# A minibinder against a PLAT domain-containing protein from Mucor

## The starting design

The starting design was a 65-residue minibinder against a PLAT domain-containing protein from Mucor. The target sequence may represent one domain of that protein.

Target sequence: MPLNIPFQTYIQTMKSFWLYLLSTLVVSSQAFCIYNHTPDTAFFMRQMTMNTGGTYSSRFKNENFRPEEKDCCSYTNSDCNKSGGPGDIITIAFLGNYNGVDNDHWFTATLPAGGWLDLYGGGSTGEAVSVRGHEADGTLFSPEIQVDVKGILLT

Starting binder: MSDNINLRGFELLSESPSPDGSAVVFVLRDNRLGDPIPSTVRLRVSADDRALQRRIREQLAENAQ

Every structure and effect described here was computed, and none was measured.

The binder's third strand paired with the target through backbone hydrogen bonds, from binder T40 and R42 to target P143, I145 and V147. The preceding binder loop lay across the neighboring surface. Its R32 hydrogen-bonded to target A128, V129 and S130 and formed a salt bridge with E127. Binder L33 and D35 met target R132, while binder residues 36 to 39 ran past target L140, S142 and P143.

## Strand 3 and the loop leading into it

The first mutant was I37N+T40I+S46D. Binder I37 had rested on target L140 and S142, T40 had made backbone bonds to target P143 and I145, and S46 had no steady contact. The predicted hold on the target became tighter, and this mutant became the current lead.

N37 lay against target L140 and F141 and made a backbone hydrogen bond to S142. I40 kept the strand pairing, and D46 grazed target K150. The added bond or isoleucine's preference for strands may have helped, but the three mutations could not be separated.

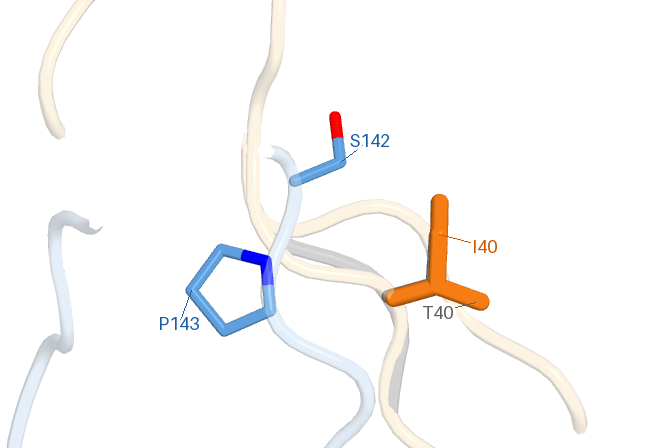
T40I near target S142 and P143, with the old side chain gray, the new one orange and target residues blue. Dashes in these pictures mark polar contacts in a single prediction; the text counts only contacts that most of the models share.

Next came M1V+L33F. Binder M1 had touched target D104, and L33 had nestled against target Y120, S130 and R132. For this pair, predicted binding got much worse, and the lead was unchanged.

No reliable pose emerged. A rigid phenyl ring may have fitted poorly where leucine had sat, although M1V could also have contributed.

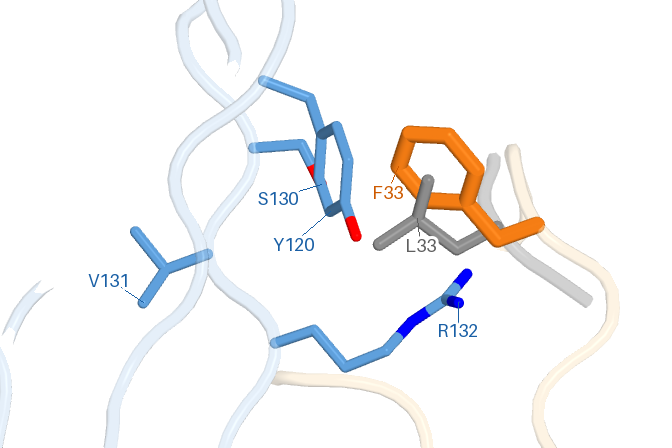
L33F beside target Y120, S130, V131 and R132.

S39A removed the hydroxyl from a binder serine lying against target P143 and I145. It strengthened predicted binding and was carried forward into a new lead.

A39 touched the same two residues. Proline and isoleucine offer nonpolar surfaces, so a methyl group probably suited the site better than a hydroxyl, which is costly to bury without a partner.

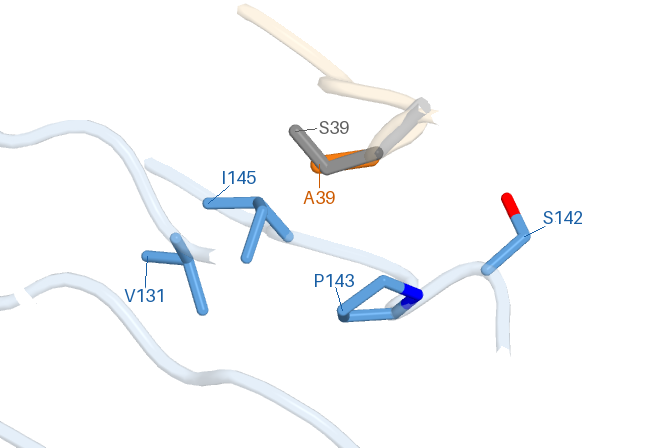
S39A among target V131, S142, P143 and I145.

In I5V+N37P, binder I5 had only brushed target V149, while N37 rested on target L140. The modelled hold became far looser, and the mutant was dropped.

V5 still brushed V149. P37 touched target L140, F141 and S142, but binder P36 lost its contact with L140. Three consecutive prolines may have stiffened the loop into an unsuitable shape, though the effect of I5V was not isolated.

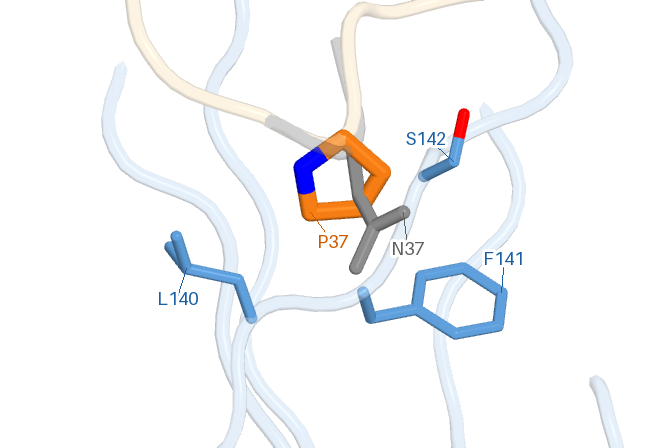
N37P alongside target L140, F141 and S142.

L33D+I40S put polar residues in place of binder L33, which sat on target Y120, S130 and R132, and I40, whose backbone paired with target P143 and I145. Here predicted binding got much worse, so the lead stayed.

The complex could not be placed with confidence. Aspartate would give up leucine's nonpolar surface, even with target R132 nearby as a possible charge partner, and serine favors strands less than isoleucine does. Either could have been responsible.

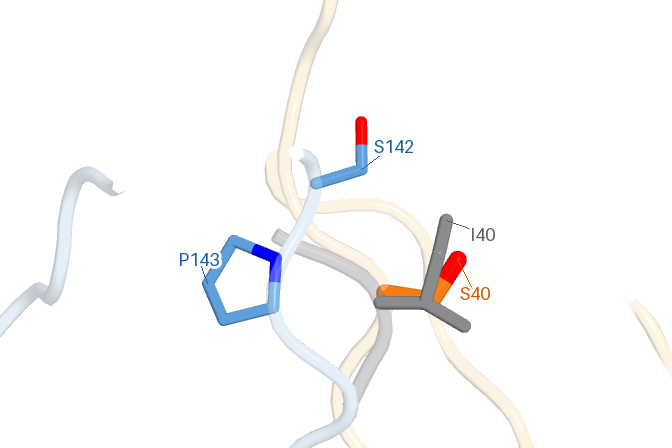
I40S near target S142 and P143.

## The stretch facing target S142 and P143

A39E introduced a long, acidic side chain where the binder's alanine met target P143 and I145. It weakened predicted binding greatly and was not kept.

There was no dependable pose to inspect. Glutamate probably needed more room than the site offered, and would have brought a charge against nonpolar groups.

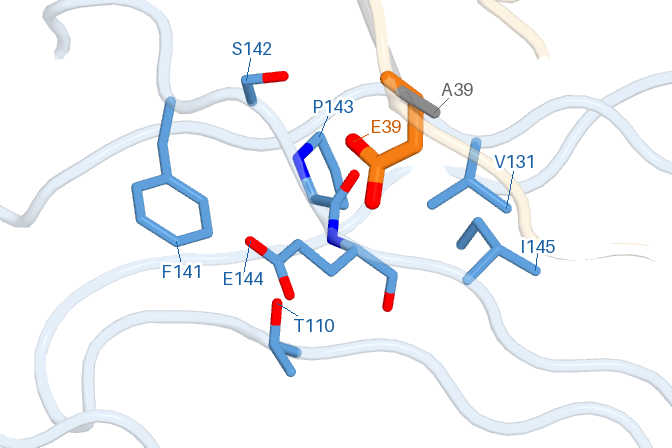
A39E overlaid on the current lead's pose, with target V131, P143, E144 and I145 among the residues drawn.

L7F+P38E+I40V changed three binder positions. L7 had no regular target partner, P38 made a backbone hydrogen bond to target S142, and I40 paired with target P143 and I145. The predicted hold was far looser, and the lead remained.

No convincing arrangement was found. Valine is a conservative replacement in a strand, which made the loss of proline's backbone constraint a plausible cause, but this mutant could not establish that.

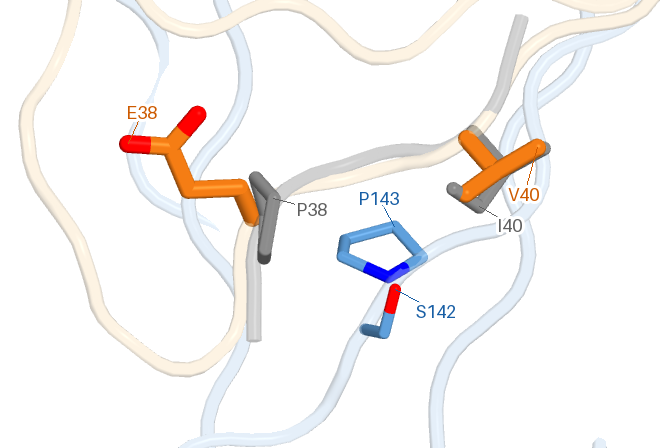
I40V and P38E overlaid on the current lead's pose, near target S142 and P143.

L33F+N37I enlarged the binder leucine on target Y120, S130 and R132, and restored the original isoleucine in place of the asparagine on target L140. With these two, predicted binding got much worse, and neither was retained.

The pose was again uncertain. Because I37 had been compatible with the starting interface, suspicion fell more on F33, although reversing I37N might also have cost something.

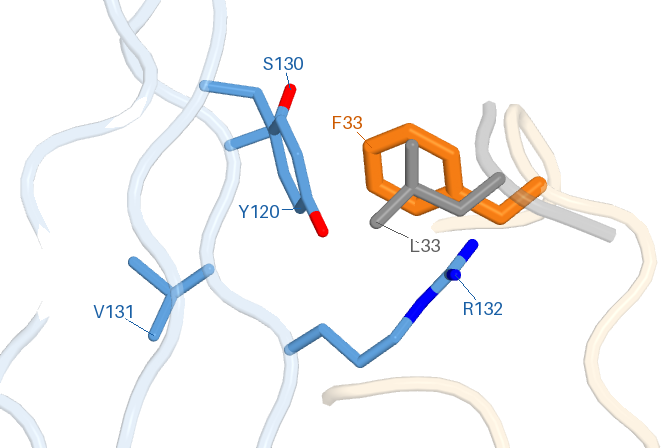
L33F with target Y120, S130, V131 and R132.

A39V added two methyl groups to the binder alanine facing target P143 and I145. It weakened predicted binding, so alanine stayed.

V39 still touched both residues, but the binder shifted. Binder I40 lost its backbone bond to target P143, L33 left target Y120, and D35 no longer packed against target R132. A salt bridge appeared between binder D49 and target K150. Since valine is nonpolar, its branched bulk was the likely problem, pushing neighboring contacts out of place.

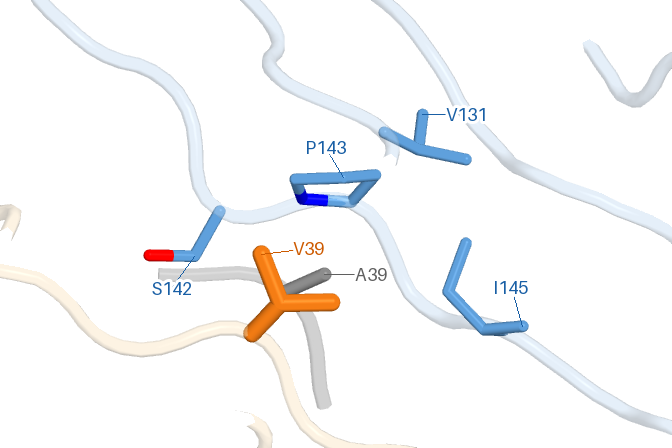
A39V among target V131, S142, P143 and I145.

P38K replaced the binder proline whose backbone bonded to target S142. The computed hold became far looser, and the lead was unchanged.

This mutation alone left the binder without a credible pose. Lysine can make the same backbone bond, so the proline ring probably mattered for shaping the loop or for its compact fit. That reading also suited the earlier mutant containing the oppositely charged E38.

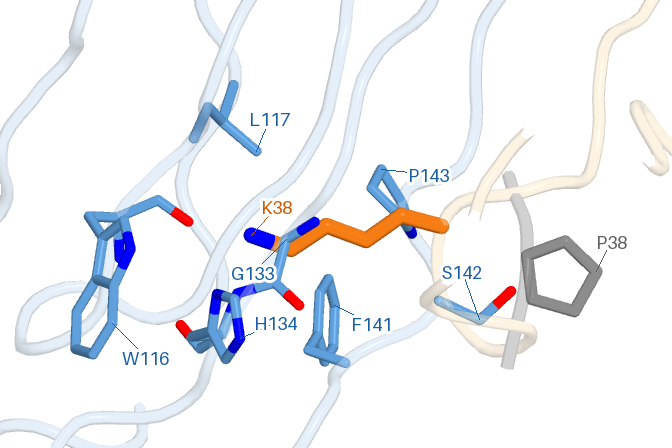
P38K overlaid on the current lead's pose, with target W116, H134, F141, S142 and P143 among the residues drawn.

## The periphery of the interface

S2A altered a residue near the binder's N terminus that had no lasting contact with the target. Predicted binding stayed about where it was, and the mutation was not adopted.

A2 lightly touched target V149 and K150, and binder R42 gained a contact with target E144. These additions apparently mattered little.

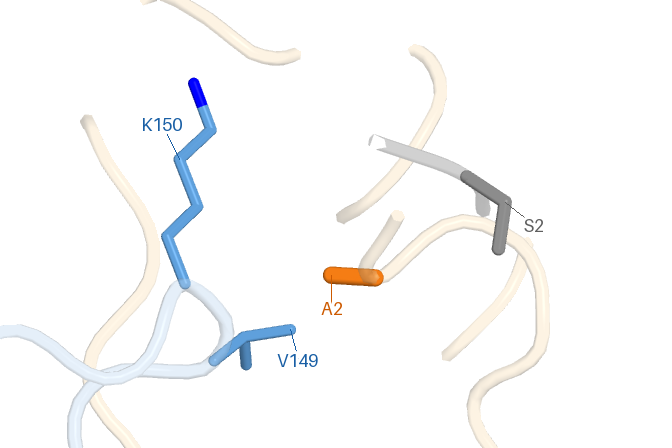
S2A near target V149 and K150, with the old binder overlaid on the new pose.

L12F+E62R changed the binder's first strand and its helix, at positions where neither old residue had steadily touched the target. The pair strengthened predicted binding and became the current lead.

Neither new side chain made a steady target contact. Binder R42 gained packing against target E144, while R32 lost its salt bridge with target E127. The contacts did not explain the gain, particularly as the E144 contact had also appeared with S2A. An indirect effect on the binder's fold or charge was possible.

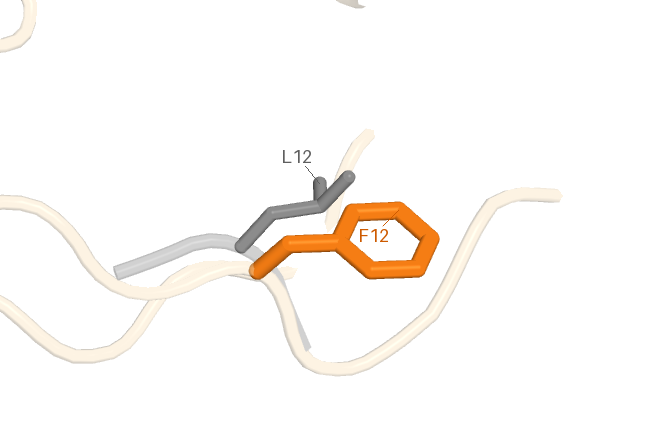
L12F, with no target residue close enough to be drawn.

## The binder's loops and their neighboring strand

In I5L+L33F, binder I5 had rested on target L153, and L33 on target Y120, S130 and R132. The predicted hold was far looser, and the lead stayed.

The binder moved, L5 had no steady partner, and F33 retained only target S130. Binder R32 lost its packing on S130 and A39 left target P143, although N37 gained contacts with target L140 and F141. L33F was never tested alone, but its appearance in three much weaker predictions with different companions suggested that the ring fitted poorly.

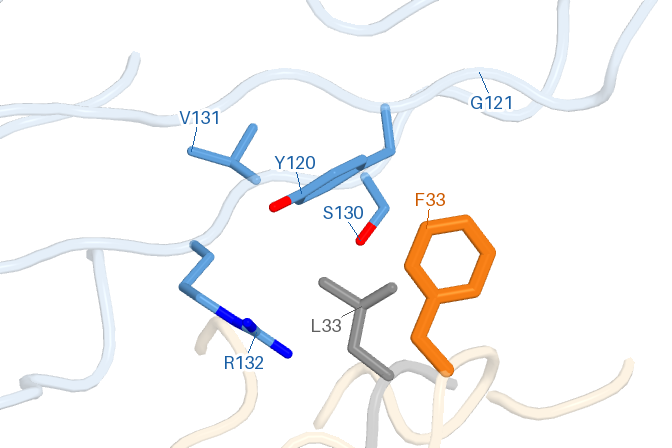
L33F beside target Y120, G121, S130, V131 and R132.

R32T shortened the binder arginine that hydrogen-bonded to the backbone of target A128 and V129 and lay against A128 and S130. On this change, predicted binding got much worse, so arginine was retained.

T32 bonded to target N99 instead, and the pose shifted. Binder R44 met target Q146, and D49 formed a salt bridge with target K150. Threonine probably lacked the reach and multiple hydrogen-bond donors that had let arginine secure the target backbone.

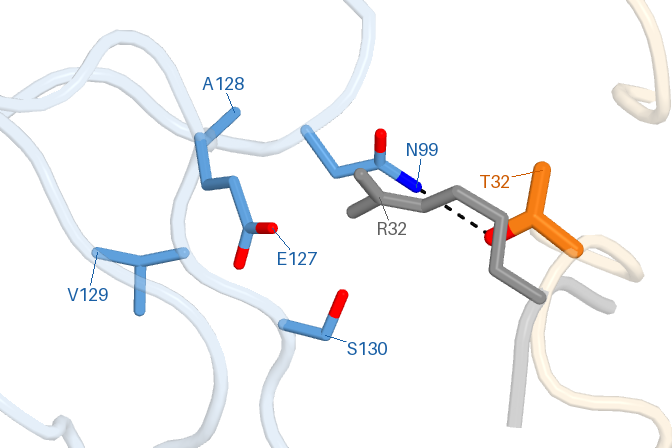
R32T with target N99, E127, A128, V129 and S130.

A39T+I40T placed threonines at binder A39, which touched target P143, and I40, which made backbone bonds to target P143 and I145. Together they weakened predicted binding greatly and were discarded.

In a shifted pose, T39 bonded to the backbone of target V131 and touched P143 and I145. However, T40 lost the strand bonds and binder P38 lost its bond to target S142. New salt bridges from binder R44 and D49 to target D148 and K150, respectively, did not compensate. T40 had paired normally in the starting design, so branching at position 39 was the likelier cause, as with valine, though it was not isolated.

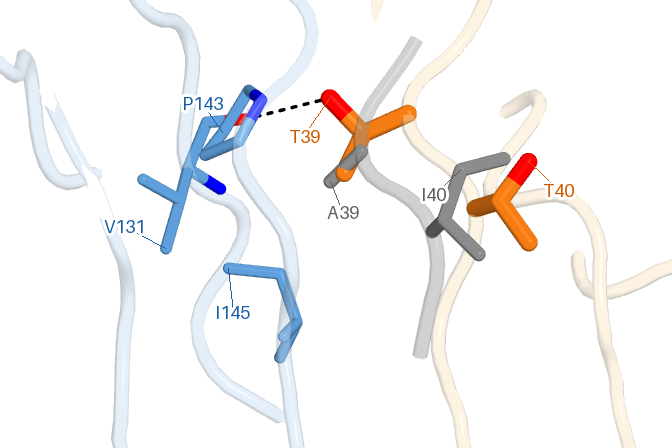
A39T and I40T near target V131, P143 and I145.

I5H+N37L+V45S changed binder I5, which lay on target L153, N37, which by then only skimmed target L140, F141 and S142, and V45, which rested on target V149. The modelled hold became far looser, and the lead was unchanged.

No trustworthy pose resulted. Histidine and serine would both make nonpolar contacts more polar, which may have been costly, but a contribution from N37L could not be excluded.

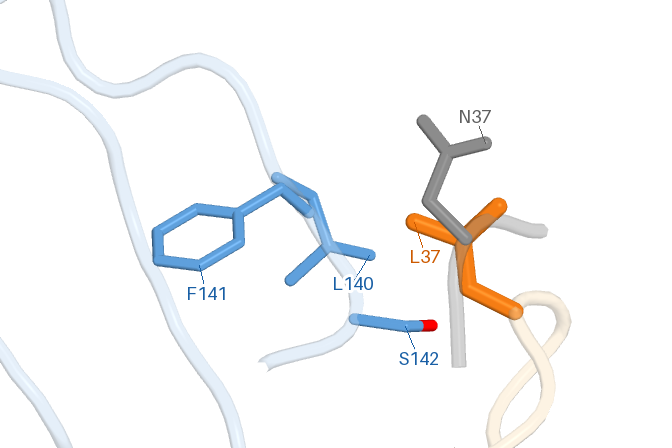
N37L alongside target L140, F141 and S142.

## The final design

The best design combined I37N+T40I+S46D, S39A and L12F+E62R. It had a confidently modelled interface and was predicted to bind far better than the starting design.

Final binder: MSDNINLRGFEFLSESPSPDGSAVVFVLRDNRLGDPNPAIVRLRVDADDRALQRRIREQLARNAQ

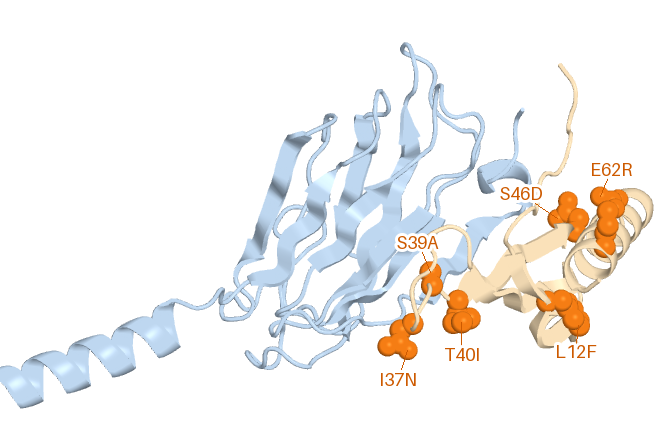
The whole final complex, with the target pale blue, the binder pale orange and side chains that differ from the start as orange spheres.

## What this target wants from a binder

The predictions favored a paired strand supported by a closely fitted loop. Binder I40, R42 and R44 made backbone bonds along target P143 to V149. Nonpolar binder V41, L43 and V45 covered target I145 and V149, and I5 met target L153, though none was tested alone.

In the loop, single mutations gave the clearest guidance. The predictions favored arginine at binder position 32 to reach the backbone of target A128 and V129, proline at 38 beside target S142, and a small, nonpolar alanine at 39 against target P143. Combined mutations supported leucine at 33 against target Y120, S130 and R132, next to the salt bridge from binder D35 to R132. Asparagine at 37, isoleucine at 40 and the remaining retained mutations helped only as tested groups, and binder D46 ended up near the like charge of target D148.

The predictions argued against branched or long, charged side chains at binder position 39, replacing P38 or shortening R32, and, less directly, against phenylalanine or aspartate at 33. They also favored preserving the loop and strand contacts over adding peripheral ones: the salt bridge from binder D49 to target K150 was gained only in shifted poses with weaker predicted binding.